Burying oily side chains can pay for a protein interface, but burying a charge without a partner is costly. This site, on a methyltransferase family protein from Paenibacillus taihuensis, asks a binder to manage both, because its strands and the neighboring helices and loops mix methionines and valines with arginines and glutamates. Our binder is a nanobody of 113 residues. Every structure and binding change here is computed from predicted interfaces, and none is measured.

The target sequence: MKAMYRNIHRVLKTGGYSVMFDVHPFMRPFSGEAGTLEVVKPYDKTGPIGDVPRYRWRVQDFVNAIVSSGLSLARLEEMYAVDGTFWVDESDDDVKQPSQAELDSYCDWKSNPLAALPQWLAVRSVK

The starting nanobody: QVQLQESGGGLVQAGGSLRLSCAASGNRVSTDAHGWYRQAPGKEREFVAAIILEDFTFYADSVKGRFTISRDNAKNTVYLQMNSLKPEDTAVYYCASGGFRYWGQGTQVTVSS

Predicted structure:
Amino acid sequence: MKAMYRNIHRVLKTGGYSVMFDVHPFMRPFSGEAGTLEVVKPYDKTGPIGDVPRYRWRVQDFVNAIVSSGLSLARLEEMYAVDGTFWVDESDDDVKQPSQAELDSYCDWKSNPLAALPQWLAVRSVK
Amino acid sequence: QVQLQESGGGLVQAGGSLRLSCAASGNRVSTDAHGWYRQAPGKEREFVAAIILEDFTFYADSVKGRFTISRDNAKNTVYLQMNSLKPEDTAVYYCASGGFRYWGQGTQVTVSS
């Protein structure tokens, strides 16, 4: 399930197209805690963030990078999480893991307002 | 708001083929990402195939080379061609559409040995 989305961030491949998958930029301003719209940073704070560092690009940043490279934007699609594990931090042992009932509720936007927005962005560019 | 209807399931012998169809209400197939998921009794729902960005396809390792996802925008329908079926493919198959937001009620596929 998550393997299609996890760790995929692709820029142009040799051979005339690229496919990019990333967490949708609309998710980045929020804490990511299910059930809340707590804002923890402005949408335009793109980075560098942290020690690695990390970047949190906006939709315009992806589109403009493609256009500035002389490529065409062929298609952009927004997608939603297929289950509530999107909002679960599996790497933090101190965080109580949600019950199955809580996981199911995370995909209902009336229970989790973050589910009203798309969780994933996919972009296809061509030469 | 989008309704999906799966069809084409049934009983088939191992090594056989089936073609599943997922008809969407409205003209949403041409604009959205689509996928197929399946759930066997006592197991978690698992990813089978997706078609995104018009014609970019992904498959679970267990079905690569045997299954093909496709879409027909004129018929507003997504397909899953399943070849070389195995008993392990027995499950309820669900169509997911609208960027995986909307799900059908499922169609049963049973593969007998």

Numbering runs sequentially along each chain rather than following an antibody scheme. In the starting model, the nanobody's CDR2 loop lies against the target's strands, while CDR3 and the framework gather around the target's M4, M79, Y80 and V82. Each trial makes substitutions in the reference, meaning the best design so far.

## Trial 1: Position 99

Could G to R at position 99 boost the nanobody's predicted affinity?

Result: No, it likely reduces binding sharply.

The CDR3 glycine forms a backbone hydrogen bond with the target's Y80. With arginine, the model cannot place the binder reliably, so there are no new contacts to read. A long, charged side chain may be hard to accommodate in this loop arrangement. The starting design remains the reference.

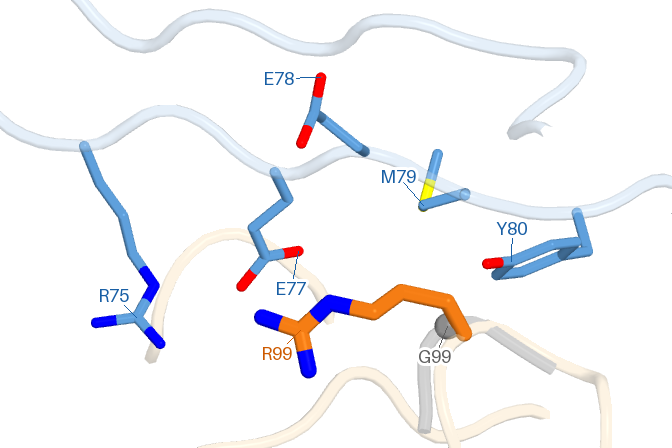
G to R at position 99 near the target's E77, M79 and Y80, with old side chains in gray, new ones in orange and target residues in blue. Throughout, dashed lines are the polar contacts of just the one model drawn; the text counts only contacts that most of the models share.

## Trial 2: Positions 33 and 56

Do A to S at position 33 and F to V at position 56 hurt predicted binding?

Result: No, they help, and this becomes the reference.

In CDR1, serine keeps alanine's contact with the target's M79 and adds a hydrogen bond to E77, whose carboxylate is a natural partner for a hydroxyl. In CDR2, valine still touches the target's V19 but trades phenylalanine's contact with Y17 for one with R124. The hydrogen bond is an appealing explanation, though either substitution could be responsible.

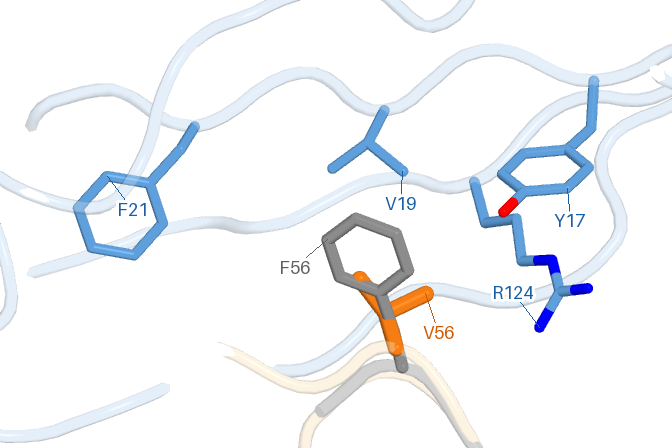
F to V at position 56, with the target's Y17, V19, F21 and R124.

## Trial 3: Position 53

Any predicted binding penalty from L to F at position 53?

Result: Yes, a large one, so leucine stays.

This CDR2 leucine nestles among the target's V19, R75, L76, E77, A122, V123 and R124, and its backbone hydrogen bonds to E77 and R124. Phenylalanine touches the same residues but loses the bond to E77. A rigid ring probably fits less well and nudges the backbone out of position.

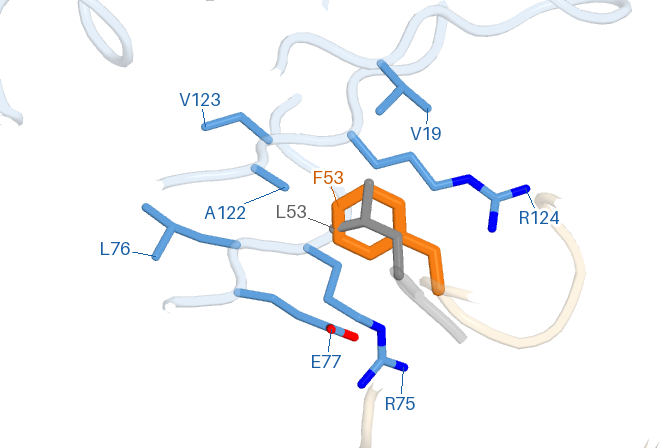
L to F at position 53, among target residues including V19, E77 and R124.

## Trial 4: Position 98

Could G to L at position 98 strengthen the modelled binding?

Result: Yes, it likely does, and the leucine is carried forward.

Glycine at this CDR3 position only grazes the target's Y80. Leucine reaches M1, M79 and V82, plausibly shielding an oily patch from water, and takes over the backbone hydrogen bond to Y80 from the binder's G99.

The framework adjusts too. The binder's Y37 meets the target's D83, its E44 meets L103, and its R45 swaps a hydrogen bond with V82 for one with Q100.

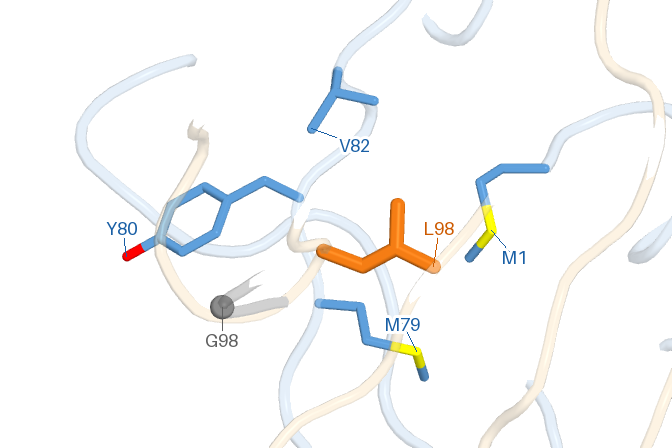
G to L at position 98 beside the target's M1, M79, Y80 and V82, with the old binder overlaid on the new pose.

## Trial 5: Positions 30, 31 and 99

Is predicted binding hurt by S to D at position 30, T to S at position 31 and G to Q at position 99?

Result: No, it improves, and all three enter the reference.

In CDR1, position 30 keeps its backbone hydrogen bond to the target's R75, now with a complementary charge nearby, and position 31 still only brushes that arginine. Glutamine at 99 rests against the target's E77, which glycine did not reach. So position 99 can hold a side chain, at least a neutral one with L98 in place. The credit cannot be divided among the three.

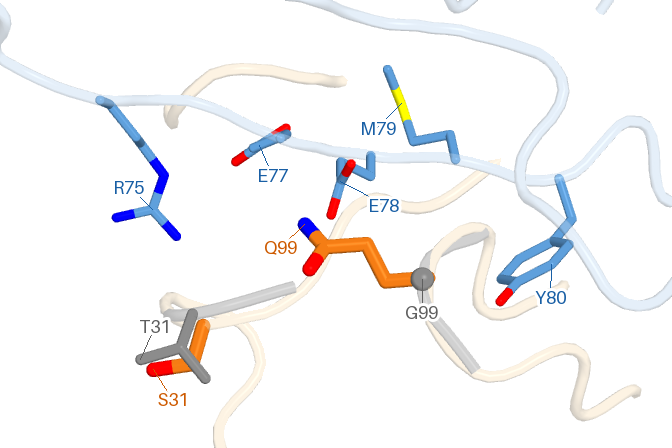
G to Q at position 99 and T to S at position 31, with target residues including R75, E77 and Y80.

## Trial 6: Position 56

Does V to L at position 56 carry a predicted penalty?

Result: None, and no real bonus either.

Both side chains lean on the target's V19, and leucine's extra carbon finds no new partner. Either aliphatic residue seems adequate here, and the reference keeps valine.

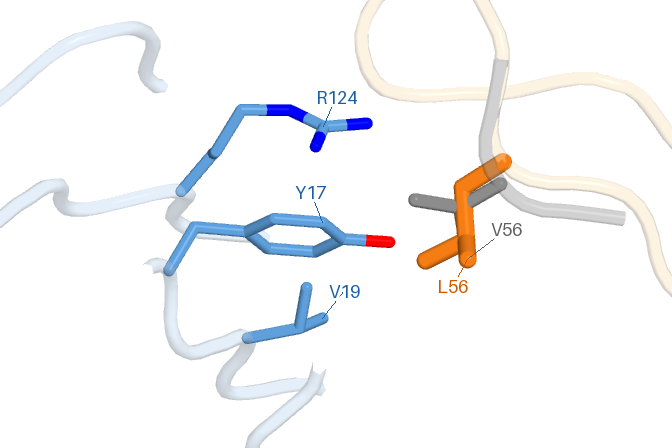
V to L at position 56, with the target's Y17, V19 and R124.

## Trial 7: Positions 55, 97 and 98

Could D to Q at position 55, S to W at position 97 and L to Y at position 98 raise predicted affinity?

Result: No, they likely lower it greatly, and none is kept.

Neutral glutamine gives up aspartate's salt bridge with the target's R124 and touches Y17 instead. Tryptophan finds no lasting partner where serine skimmed the target's V82. Tyrosine retains most of leucine's contacts but misses M1. The binder's L53 also loses its bond to E77. New salt bridges from the binder's D30 and D32 to the target's R75 apparently cannot compensate.

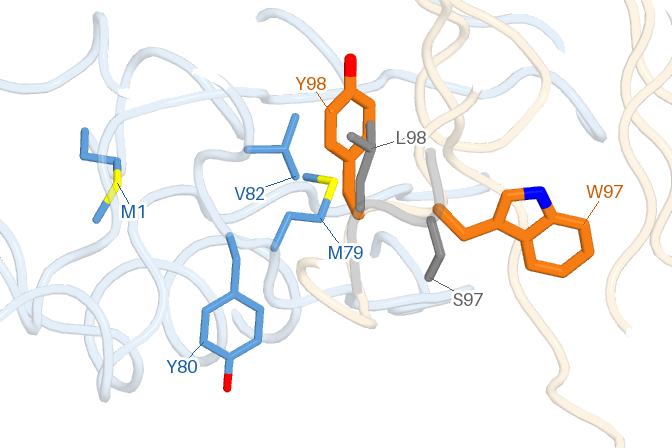
L to Y at position 98 and S to W at position 97, with the target's M1, M79, Y80 and V82.

## Trial 8: Positions 30 and 54

Do D to K at position 30 and E to S at position 54 harm the modelled binding?

Result: Yes, badly, so both acids stay.

Both original residues engage the target's R75, D30 through its backbone and E54 through packing and a salt bridge. Lysine makes no stable contact, and serine merely grazes the target's E77. Removing two negative charges and adding a positive one beside an arginine is a plausible cause, though the individual costs are unknown.

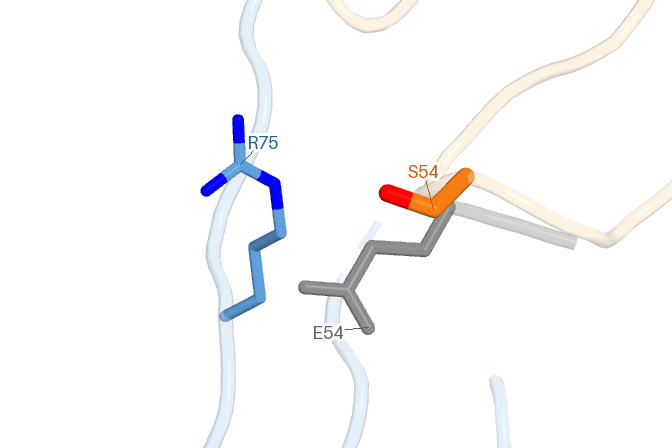
E to S at position 54, with the target's R75.

## Trial 9: Positions 32, 33 and 96

Any predicted penalty from D to Q at position 32, S to N at position 33 and A to L at position 96?

Result: Yes, a heavy one, and the reference stands.

Locally, little looks amiss. Glutamine and leucine make fuller contact with the target's R75 and V82, respectively, and asparagine preserves serine's interactions with E77 and M79. However, the binder's L53 loses its bond to E77 and its contact with V123. The larger side chains may disturb how CDR2 sits, but the contacts offer no firm explanation.

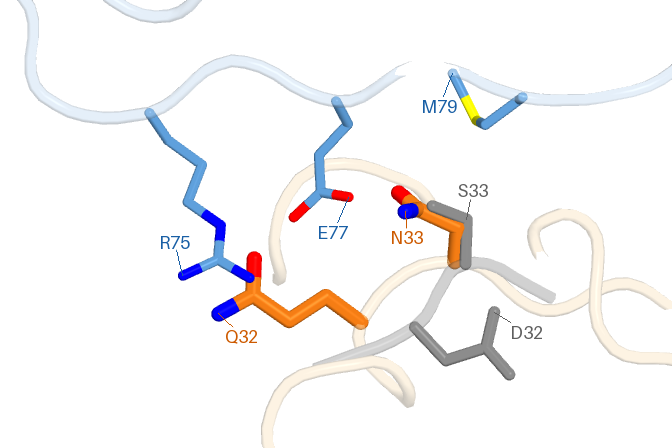
S to N at position 33 and D to Q at position 32, with the target's R75, E77 and M79.

## Trial 10: Positions 33, 53 and 59

Could S to D at position 33, L to I at position 53 and Y to I at position 59 boost predicted binding?

Result: No, they likely weaken it severely and are discarded.

No dependable binding pose emerges. Aspartate would put a negative charge where serine bonds to the target's E77, and isoleucine at 53 branches closer to a backbone that also bonds to the target. Either could be harmful. The binder's Y59 has no persistent target contact to lose, though replacing it could affect the nanobody itself.

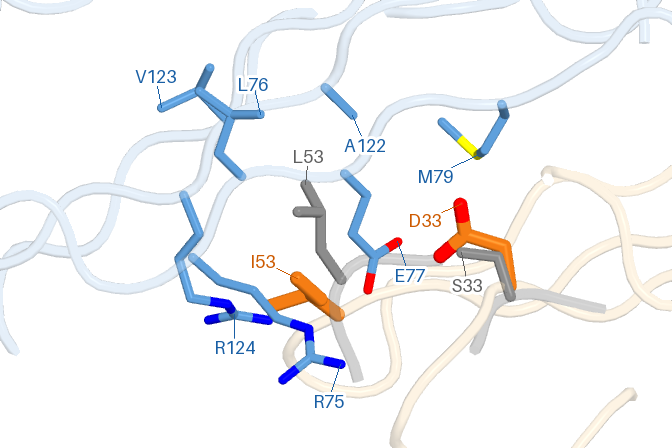
L to I at position 53 and S to D at position 33, overlaid on the earlier pose near the target's E77, M79 and R124.

## Trial 11: Position 53

Does L to H at position 53 hurt predicted binding?

Result: Yes, by a wide margin, and leucine is retained.

Histidine keeps both backbone hydrogen bonds and most of leucine's neighbors, exchanging the target's V123 for L76. Elsewhere, gains come with losses, including the binder's F47 against M4 and its E54 packing against R75. As with phenylalanine, a flat ring seems a poor match for this hollow, even when the backbone bonds survive.

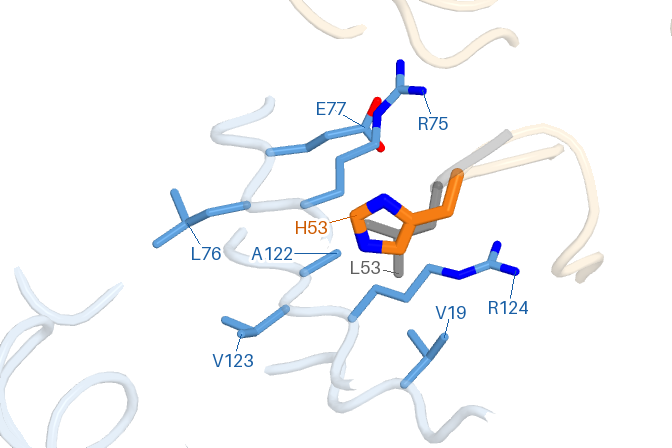
L to H at position 53, among target residues including V19, L76, E77 and R124.

## Trial 12: Positions 53 and 98

Is there a predicted cost to L to R at position 53 together with L to I at position 98?

Result: Yes, a steep one, so neither is adopted.

The model finds no convincing complex. Arginine would bring positive charge between the target's R75 and R124, a likely source of repulsion. Isoleucine remains oily but changes the shape offered to the target's M1, M79 and V82, and its own effect cannot be separated.

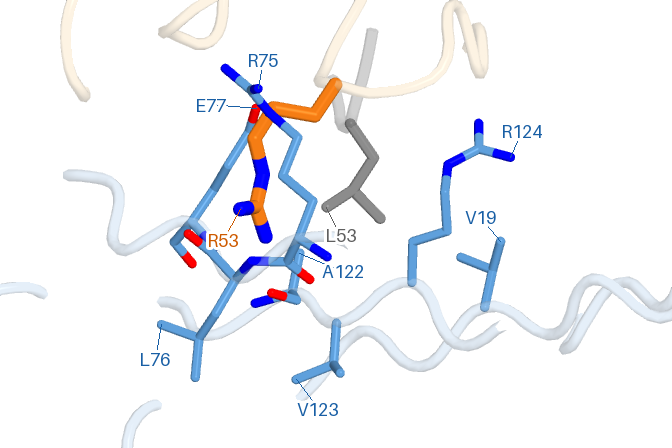
L to R at position 53, overlaid on the earlier pose near the target's R75, E77 and R124.

## Trial 13: Positions 58 and 98

Could F to D at position 58 and L to G at position 98 improve the computed affinity?

Result: No, they likely reduce it drastically, leaving the reference unchanged.

Aspartate abandons phenylalanine's contact with the target's M4. Glycine gives up the oily patch and the backbone bond to Y80, undoing the substitution from trial 4. The binder shifts, and its S33 comes away from the target's M79. Stripping out two hydrophobic contacts probably leaves too little to hold the original pose.

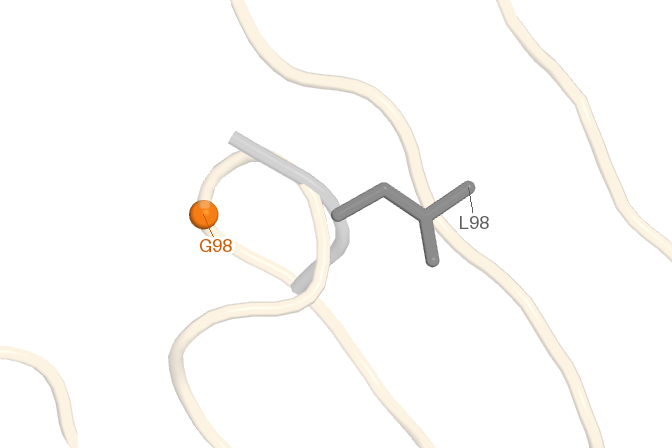
L to G at position 98, with the old binder overlaid on the new pose and no target residue near enough to draw.

## Trial 14: Positions 55 and 99

Do D to E at position 55 and Q to E at position 99 hurt the expected binding?

Result: Yes, they hurt it, and both are dropped.

Position 55 keeps its salt bridge with the target's R124, and the binder's E54 gains one there. Position 99 still lies against the target's E77, but now sets one negative charge beside another. That repulsion is the likelier culprit, although neither substitution is tested alone.

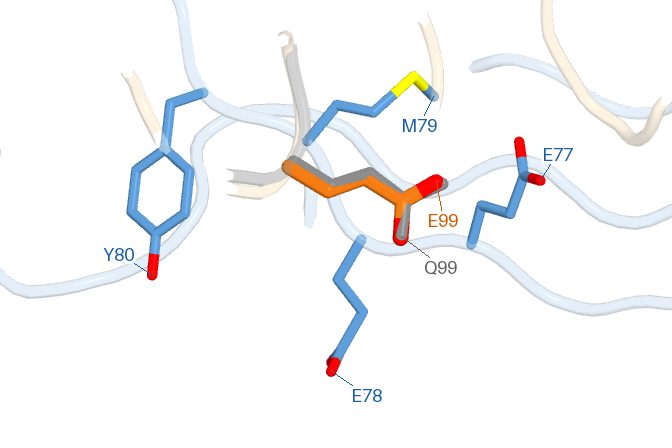
Q to E at position 99, with the target's E77, E78, M79 and Y80.

## Trial 15: Positions 52, 53 and 101

Any predicted penalty from I to M at position 52, L to W at position 53 and R to I at position 101?

Result: Yes, a severe one, and the reference holds.

In the reference, I52 touches the target's F21 and M79, while R101 lies against Y80 and hydrogen bonds to the backbone of A115. The variant cannot be placed with confidence. Isoleucine's side chain could not supply that bond, and tryptophan is bulkier than either ring already tried at 53, so several causes are plausible.

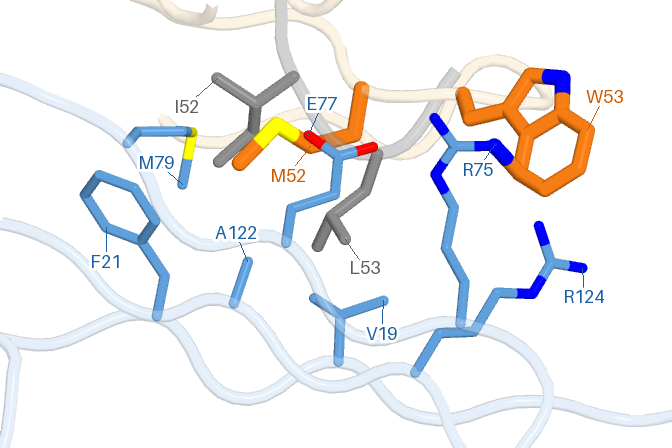
L to W at position 53 and I to M at position 52, with target residues including V19, F21, M79 and R124.

## Trial 16: Positions 52 and 53

Could I to Y at position 52 and L to F at position 53 tighten the modelled binding?

Result: No, they likely loosen it greatly, and neither is kept.

Again no trustworthy pose appears. Phenylalanine at 53 was already unfavorable alone in an earlier reference. Tyrosine may add crowding where isoleucine meets the target's F21 and M79, but all we can say is that it provides no rescue.

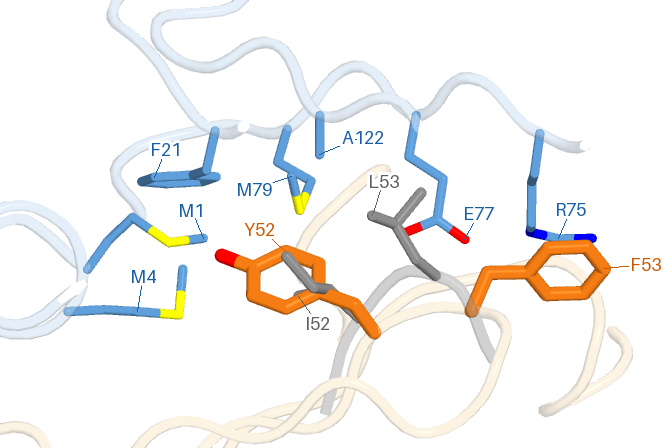
L to F at position 53 and I to Y at position 52, overlaid on the earlier pose near the target's F21, E77 and M79.

## Trial 17: Positions 97 and 98

Do S to P at position 97 and L to M at position 98 damage predicted binding?

Result: Yes, considerably, so both are set aside.

Proline, like serine, only skims the target's V82. Methionine keeps the contacts with M1 and M79 and the bond to Y80, but loses V82, while the binder's S33 slips off M79. Proline may constrain CDR3 unfavorably, or methionine may cover the patch less well. These modest contact changes do not fully explain so large a drop.

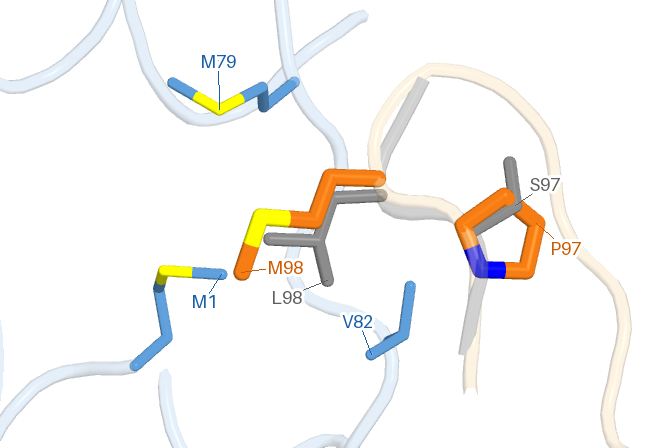
L to M at position 98 and S to P at position 97, with the target's M1, M79 and V82.

## What this target wants

The best design is the reference from trial 5, carrying D30, S31, S33, V56, L98 and Q99. It has a confidently modelled interface and is predicted to bind far better than the starting nanobody.

Its sequence: QVQLQESGGGLVQAGGSLRLSCAASGNRVDSDSHGWYRQAPGKEREFVAAIILEDVTFYADSVKGRFTISRDNAKNTVYLQMNSLKPEDTAVYYCASLQFRYWGQGTQVTVSS

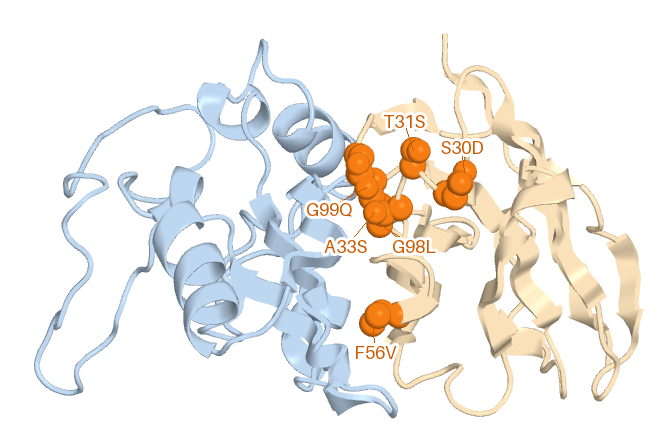
The final complex, with the target in pale blue, the binder in pale orange and side chains that differ from the start as orange spheres.

The predictions favor two leucines as anchors. The binder's L53 fits among the target's strands, with its backbone bonded to E77 and R124, and its L98 covers M1, M79 and V82 while bonding to Y80. Hydrophobic support comes from the binder's I52 on F21 and M79, F47 and F58 on M4, and Y37 and W103 on V82. Either valine or leucine at 56 serves against the target's V19.

Around these, the predictions favor acids at binder positions 30, 54 and 55, near the target's R75 and R124, and neutral polar residues, S33 and Q99, facing its E77. These preferences are less certain, since they come from combined substitutions.

They disfavor rings at 53, negative charge facing E77, positive charge near the two arginines, and stripping the hydrophobic side chains from 58 and 98. Matching shape and charge appears to matter more at this site than adding bulk.